FlgN is a bacterial chaperone that helps export building blocks of the flagellum. The site considered here is a long stretch of its helices, where hydrophobic patches alternate with charged side chains.

The target sequence: MPEMLKPMRESIEREFERFQQMLRAQAELYRTLIGLAKKQAQKIAEKHIDGFIGVLEEKRTILQEIESIEVSSAPLRDAWESRSQLADEETRRRVRGLVDEIRRLLEELLELESNSQSELGHAKDLVEEQLRQVNAGPDAMRSYKGPVQCKPRFMNEIG

The starting binder, an 83-residue miniprotein: EREREREREREREERERERRIPPALNFAFREIREAAAEDRDADDDGGRRRGIRGIIDAAEGFQRALLALVRFMISFFLDFDDD

This is the structural model for those sequences.
């Protein structure tokens, strides 16, 4: 294959650099989500409902940024998939390293968020039990129908 | 004139972001806000516990949508190294 013209090769190299910058930005957003997931676990353990809601608000903001970056990066990702054979070995190793790190971050996030799902289920069970006790005091309350009952461990636990 | 074009561009970008956030995440967060408002208006233990239950229900919806999104993102990167 004849050598590429110098301006085209430089344009392709800049495109690969932008893709790497995008991957680094995504990794930072995933690291932020991991920090928020750990903070959420702390708020659940502290029985701090307003702090817990605040963490969910921060997560939504970060997820909006992640989606925005994923949309704007689609052309760069497509270019990498079609032209990565033109990149030198060092560039390919850097991209692979960034992708591997992103995958590791997402797997860590999945574990943390799965644990949070389980803790919320336990919290729901506790509140549902408490509601049954409030509603069952008089027998007339047996006709009461709550659609969902929760047991928030972090709201009613005594030291 | 350029300011108006920038304003229209910003509005367009904001609407695109809102449309791209998985609808389940946006719906669940709105429910969290509504449940939190009901909790603040509660005047007895039963009302407060129903408000807290509502918050936890909405949060579970958020967590399910988030987990689905994380699994999707993981699968998106799994095939990246295929030759």
């Amino acid at each position: 294959m004849p050598e590429m013209l110098k301006p085209m090769r430089e344009s392709i190299e800049r495109e690969f650099e932008r893709f790497q910058q995008m991957l680094r930005a995504q990794a930072e957003l995933y690291r932020t989500l991991i920090g928020l997931a750990k903070k959420q676990a702390q708020k659940i353990a502290e029985k701090h409902i307003d702090g817990f809601i605040g963490v969910l608000e921060e997560k939504r903001t970060i997820l909006q940024e992640i989606e925005s970056i994923e949309v704007s990066s689609a052309p760069l990702r497509d270019a990498w998939e079609s032209r990565s054979q033109l990149a030198d070995e060092e560039t390919r190793r850097r991209v692979r390293g960034l992708v591997d790190e992103i995958r590791r971050l997402l797997e860590e996030l999945l574990e943390l968020e799965s644990n949070s799902q389980s803790e919320l289920g336990h919290a729901k069970d506790l509140v549902e039990e408490q509601l049954r006790q409030v509603n069952a005091g008089p027998d007339a309350m047996r006709s009461y129908k709550g659609p969902v009952q929760c047991k928030p461990r972090f709201m009613n636990e005594i030291g | 004139e350029r300011e108006r074009e920038r304003e229209r561009e910003r509005e367009r970008e904001e609407r695109e972001r809102e449309r791209r956030i998985p609808p389940a995440l946006n719906f669940a967060f709105r429910e969290i806000r509504e449940a939190a408002a009901e909790d603040r208006d509660a005047d007895d233990d039963g009302g407060r516990r129903r408000g807290i239950r509502g918050i936890i229900d909405a949060a579970e919806g958020f967590q399910r949508a988030l987990l689905a999104l994380v699994r999707f993102m993981i699968s998106f990167f799994l095939d990246f190294d295929d030759d």

All structures and binding effects below are computed, not measured at the bench. Each step makes a few replacements in the incumbent, the best binder so far, and they carry forward only if the design improves.

Are A59L and L67F bad news for binding? The binder's Ala59 rests against the target's Phe52, and Leu67 against its Glu113, Ser114 and Gln117. Yes, the prediction is very bad news. No reliable bound arrangement emerges. Both replacements add bulk, so crowding is plausible, though neither can be blamed alone.

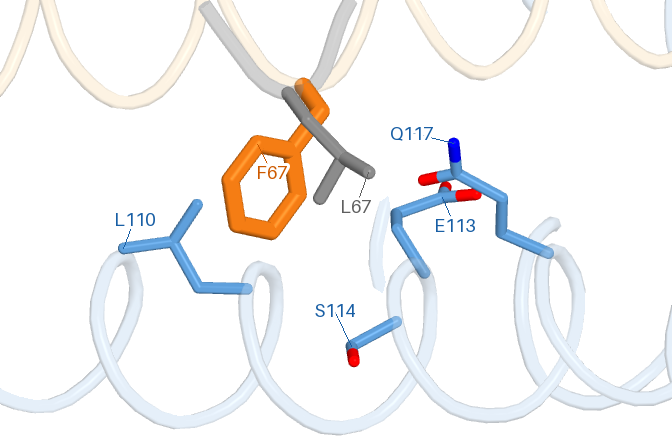
L67F, with the old side chain in gray, the new in orange, and target residues Leu110, Glu113, Ser114 and Gln117 in blue. Each close-up shows one of several predicted models, with close polar atoms joined by dashes; a bond that most other predictions lack is treated as absent in the text.

True or false: R17K and I52V would cost the binder some binding. Arg17 has no lasting contact, while Ile52 touches the target's Met155. False; predicted binding is about the same. Lys17 stays free and Val52 meets the target's Ile158. Two hydrogen bonds disappear elsewhere, but these conservative replacements seem to matter little.

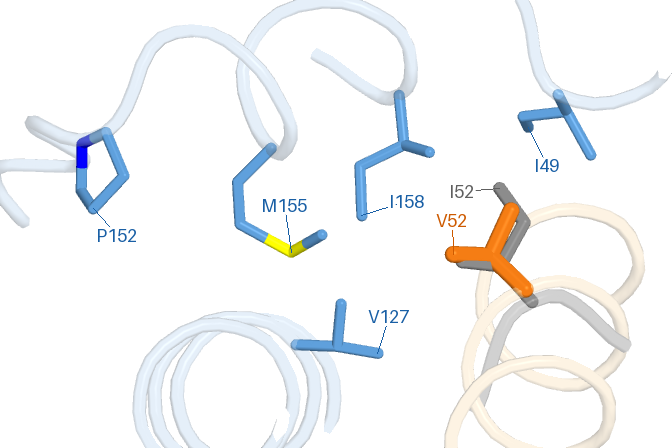
I52V with target residues Ile49, Val127, Met155 and Ile158.

Do E60A and M73L weaken or strengthen binding? Glu60 forms a salt bridge with the target's Lys124, and Met73 lies against its Tyr30 and Leu106. Neither; modelled binding is steady. Leu73 keeps both partners and adds the target's Glu70. Ala60 gives up the bridge, perhaps offset by a new one from binder Arg53 to target Glu128.

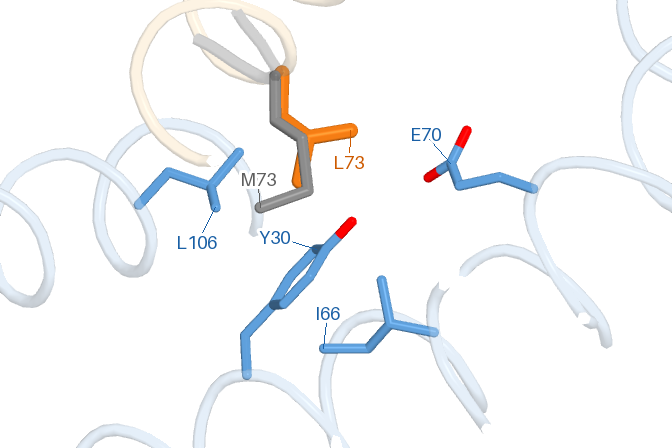
M73L with target residues Tyr30, Glu70 and Leu106.

May I ask whether R33V, I56L and A59M are bad news? Arg33 pairs with the target's Glu57, Ile56 touches its Leu120, Ala123 and Lys124, and Ala59 meets its Phe52. Yes, predicted binding falls, and the binder cannot be placed with confidence. Enlarging Ala59 again accompanies a loss, suggesting limited room, although the other replacements could be responsible.

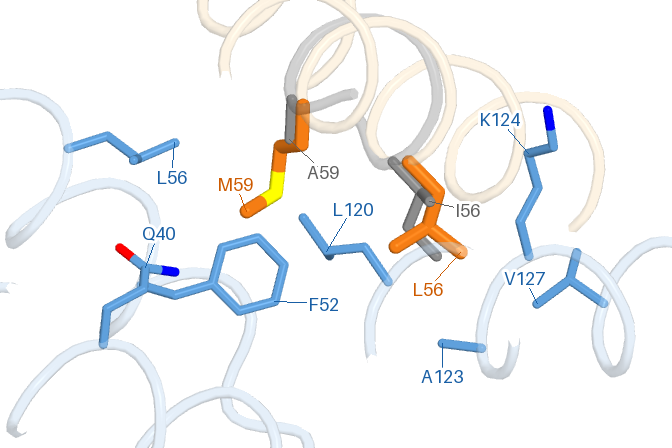
I56L and A59M with target residues Phe52, Leu120, Ala123 and Lys124.

True or false: L66F and F80H would cost binding. Leu66 touches the target's Leu63 and Glu113, while Phe80 sits among its Phe19, Trp80, Val95 and Val99. True, some computed binding is lost. The complex is too uncertain to read, but a ring might crowd position 66, or polar histidine might suit the greasy patch poorly.

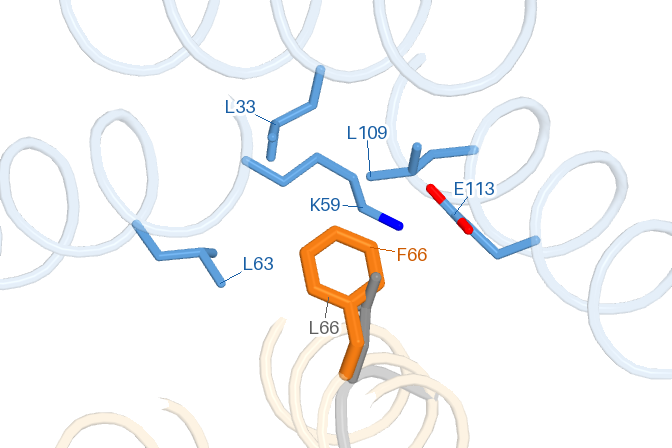
L66F with target residues Lys59, Leu63, Leu109 and Glu113.

Do R49L and L67I weaken or strengthen binding? Arg49 hydrogen-bonds to the target's Gln130 and leans on its Leu131; Leu67 covers its Glu113, Ser114 and Gln117. They strengthen predicted binding, and both enter the incumbent. Leu49 lies across the target's Val127, Gln130 and Leu131, while Ile67 still touches its Glu113 and Gln117. Leucine plausibly suits that largely hydrophobic patch better than charged arginine, though Ile67 may share the credit.

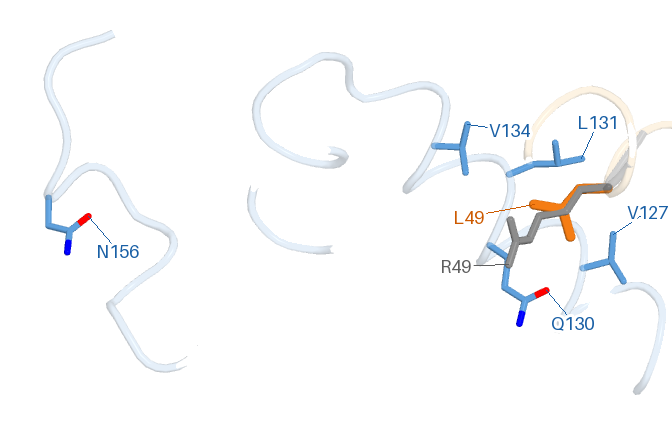
R49L with target residues Val127, Gln130 and Leu131.

Are F29H, R71Q and F80L bad news? Phe29 touches the target's Leu56, Glu57 and Arg60, Arg71 its Leu110, and Phe80 the patch around its Trp80. No, the prediction is neither good nor bad. His29 hydrogen-bonds to the target's Arg60, Gln71 stays on its Leu110, and Leu80 touches only its Glu81. The ring at position 80 appears less important than its contacts suggest.

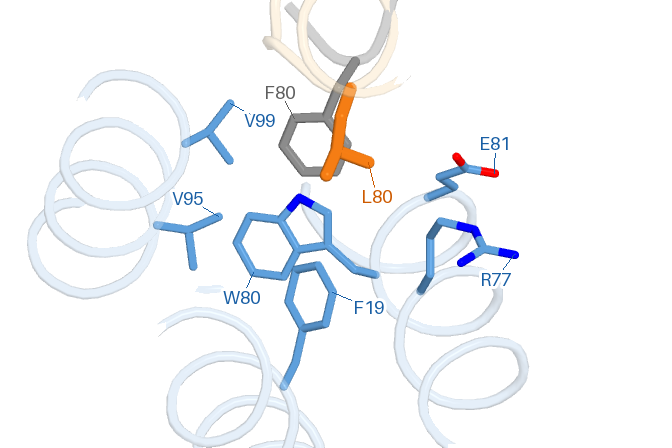
F80L with target residues Phe19, Trp80, Glu81 and Val99.

True or false: I55F and R64P would cost binding. Ile55 nestles against the target's Ile49 and Ile53, while Arg64 grazes its Gln117. True, modelled binding drops. Phe55 adds the target's Phe52, but binder Gln63 loses a hydrogen bond to target Gln40. Proline tends to disrupt helices, making Pro64 a likely cause, though the larger ring may contribute.

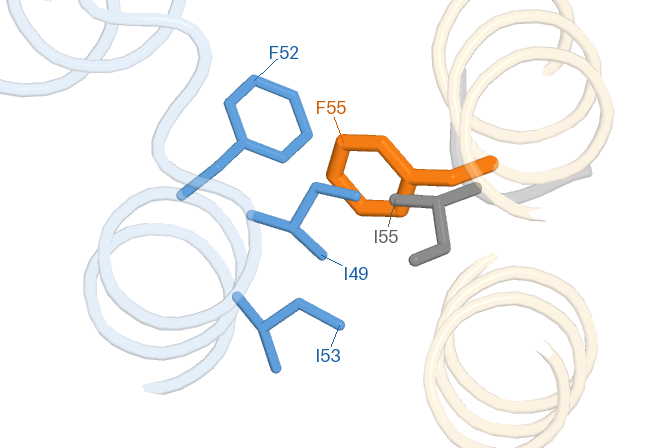
I55F with target residues Ile49, Phe52 and Ile53.

Do E60N, Q63V and F80Y weaken or strengthen binding? Glu60 pairs with the target's Lys124, Gln63 hydrogen-bonds to its Gln40 and Glu113, and Phe80 occupies its Trp80 patch. They weaken predicted binding greatly. The salt bridge and those hydrogen bonds vanish, while Tyr80 keeps most of the ring's contacts. Asparagine and valine are both relatively poor helix formers, which may compound the lost polar interactions.

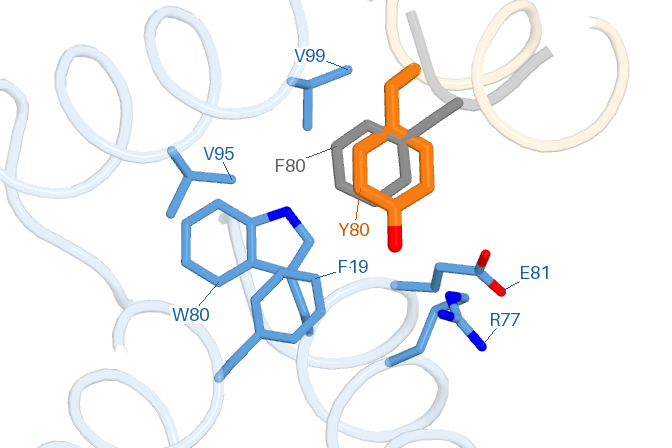
F80Y with target residues Phe19, Trp80, Val95 and Val99.

Would N26Y, I52F and I74W be bad news? Asn26 hydrogen-bonds to the target's Arg60, Ile52 brushes its Ile49 and Val127, and Ile74 contacts its Leu106, Glu107 and Leu110. Yes, binding is expected to suffer. Tyr26 loses the hydrogen bond, binder Phe52 packs more closely, and Trp74 bonds to the target's Glu107 but leaves its Leu110. Contacts also fade elsewhere, so the added rings may shift the binder's seating.

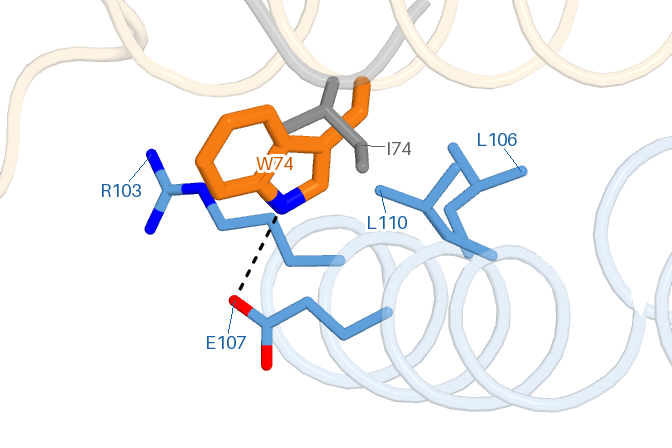
I74W with target residues Leu106, Glu107 and Leu110.

True or false: G46F, F62I and R64E would cost binding. Gly46 skims the target's Leu131 and Val134, Phe62 rests on its Leu56 and Lys59, and Arg64 grazes its Gln117. False; computed binding is retained. Phe46 settles onto the target's Leu131 and Val134, Ile62 keeps only its Leu56, and Glu64 remains peripheral. Gains and losses may cancel.

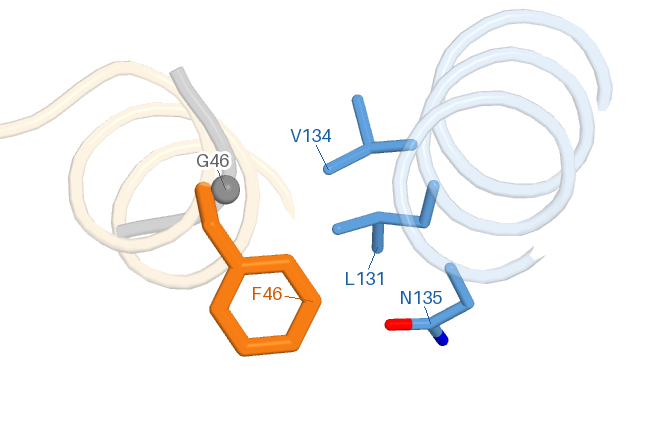
G46F with target residues Leu131, Val134 and Asn135.

Do R33Y, L49W and I67S weaken or strengthen binding? Arg33 pairs with the target's Glu57, Leu49 covers its Val127, Gln130 and Leu131, and Ile67 touches its Glu113 and Gln117. They weaken modelled binding. Trp49 keeps the same partners, but Tyr33 finds no stable contact and Ser67 hardly reaches the target. The missing bridge and thinner packing are plausible causes.

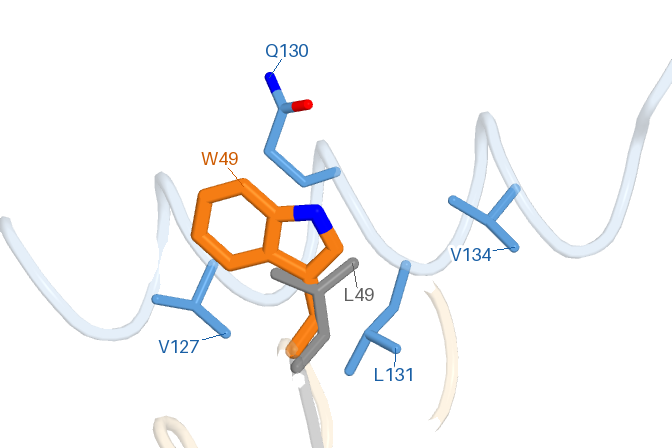
L49W with target residues Val127, Gln130, Leu131 and Val134.

May I ask whether L49M and F77D are bad news? Leu49 sits on the target's Val127 patch, and Phe77 against its Val99, Ile102, Arg103 and Leu106. Yes, predicted binding declines. Met49 slips off the target's Val127, while Asp77 leaves the hydrophobic patch and lies near its Glu70. Repulsion and lost packing probably outweigh a new backbone hydrogen bond to target Arg77.

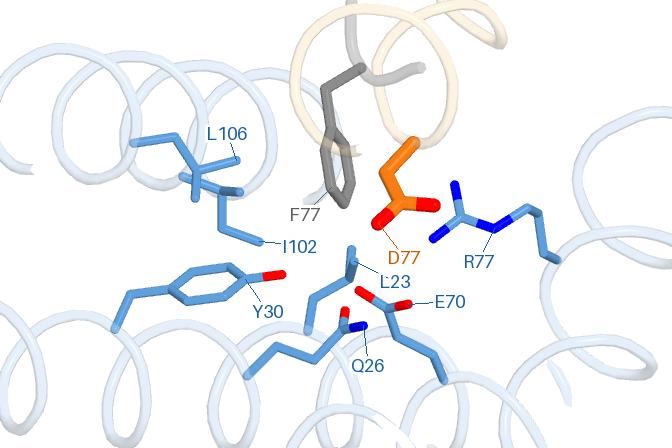
F77D with target residues Glu70, Arg77, Ile102 and Leu106.

True or false: G46E and F77M would cost binding. Gly46 just reaches the target's Leu131 and Val134, and Phe77 fills the patch around its Ile102. False; binding is predicted to hold. Glu46 stays at the fringe, and Met77 keeps the target's Val99 and Ile102. A nonaromatic hydrophobic side chain seems sufficient there.

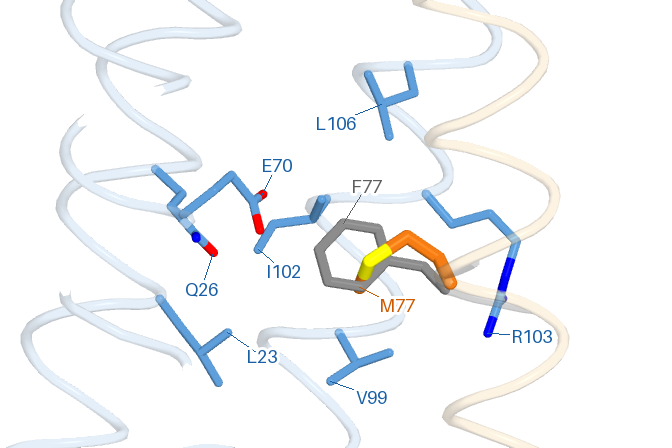
F77M with target residues Val99, Ile102, Arg103 and Leu106.

Do D39Y and D57E weaken or strengthen binding? Asp39 has no regular partner, while Asp57 forms a salt bridge with the target's Lys124. They strengthen computed binding and join the incumbent. Tyr39 reaches the target's Ile49, and neighboring contacts rearrange. Binder Glu57 merely rests on target Lys124 and approaches the like charge of target Glu128, so the added hydrophobic packing is the likelier explanation, though it is not tested alone.

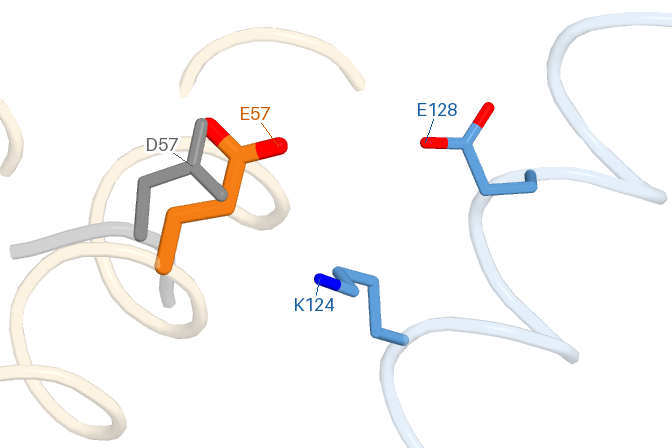
D57E with target residues Lys124 and Glu128.

Are E34I, F77I and F80V bad news? Glu34 has no lasting contact, while Phe77 and Phe80 cover the patches around the target's Ile102 and Trp80. No, modelled binding is much the same. Ile34 stays free, Ile77 keeps only the target's Ile102, and Val80 scarcely touches anything. The contacts do not explain why so much packing can go.

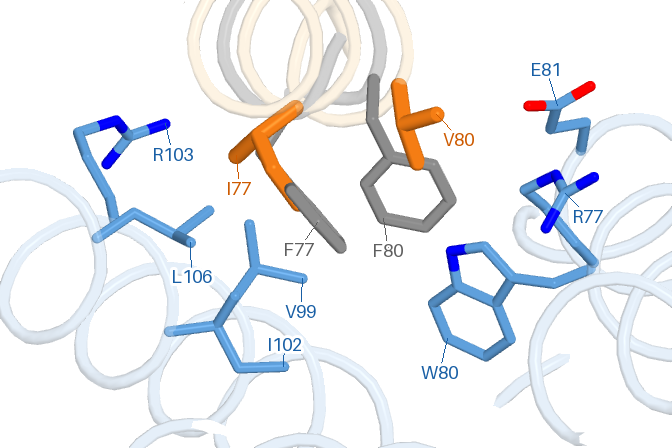
F77I and F80V with target residues Arg77, Trp80, Glu81 and Ile102.

True or false: P22L and Q63L would cost binding. Pro22 touches the target's Glu67, and Gln63 hydrogen-bonds to its Gln40, Lys59 and Glu113. False; expected binding is retained. Leu22 keeps the same partner, and binder Leu63 lies against the target's Ser116, Gln117 and Leu120. Packing may substitute for the hydrogen bonds, and leucine suits a helix better than the valine tried earlier.

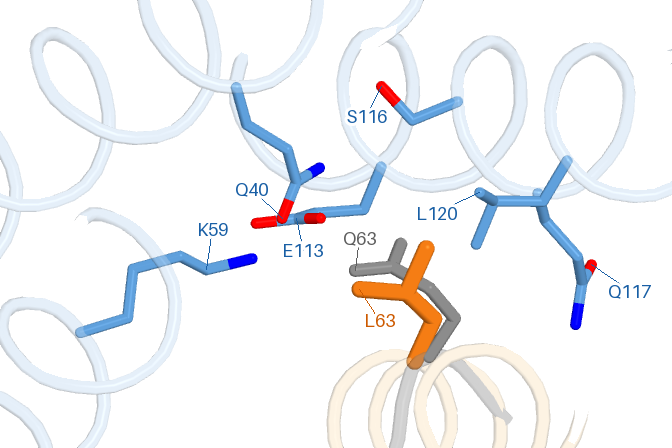
Q63L with target residues Glu113, Ser116, Gln117 and Leu120.

Do F29H, F62E and D83V weaken or strengthen binding? Phe29 touches the target's Leu56, Glu57 and Arg60, Phe62 its Leu56 and Lys59, and Asp83 nothing consistently. They strengthen predicted binding, and all are kept. His29 rests on the target's Arg60 and Leu63, Val83 stays free, and Glu62 forms a salt bridge with target Lys59 despite nearby target Glu113. F29H appeared earlier in a neutral step, so the bridge is a tempting explanation, but no step isolates it.

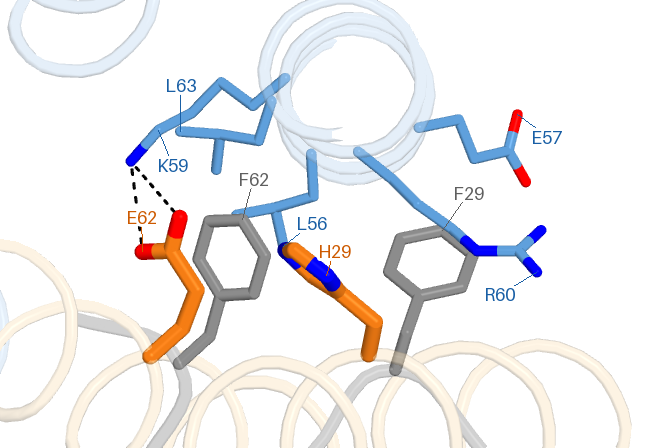
F29H and F62E with target residues Leu56, Lys59, Arg60 and Leu63.

The best design carries F29H, D39Y, R49L, D57E, F62E, L67I and D83V. It is predicted to bind far better than the start, with a confidently modelled interface.

Its sequence: EREREREREREREERERERRIPPALNFAHREIREAAAEYRDADDDGGRLRGIRGIIEAAEGEQRALIALVRFMISFFLDFDDV

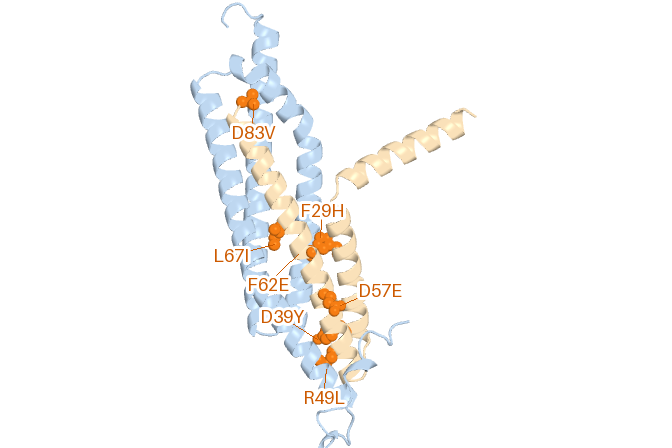
The final complex, with the target pale blue, the binder pale orange and side chains that differ from the start as orange spheres.

The predictions favor a long binder helix with a stripe of modestly sized hydrophobic side chains. Leu49 and Ile56 cover the target from Leu120 to Leu131, Ile55 and small Ala59 meet its Phe52 region, and Ile67, Val70, Met73 and Ile74 line the surface around its Leu106 and Leu110. Binder position 77 seems to need hydrophobic character without requiring a ring, and position 80 tolerates leucine or valine.

Around that stripe, the favored design sets Tyr39 against the target's Ile49 and Ile53, and Glu62 opposite its Lys59. Binder position 63 accepts hydrogen-bonding glutamine or well-packed leucine, while individual salt bridges to the target's Lys124 appear negotiable.

Because the replacements come in groups, the warnings are inferences. The predictions disfavor designs that enlarge Ala59, put aromatic rings at binder positions 55, 66, 67 or 74, shrink position 67 to serine, place a negative charge at 77, or bring poor helix formers into the middle of the binding helix.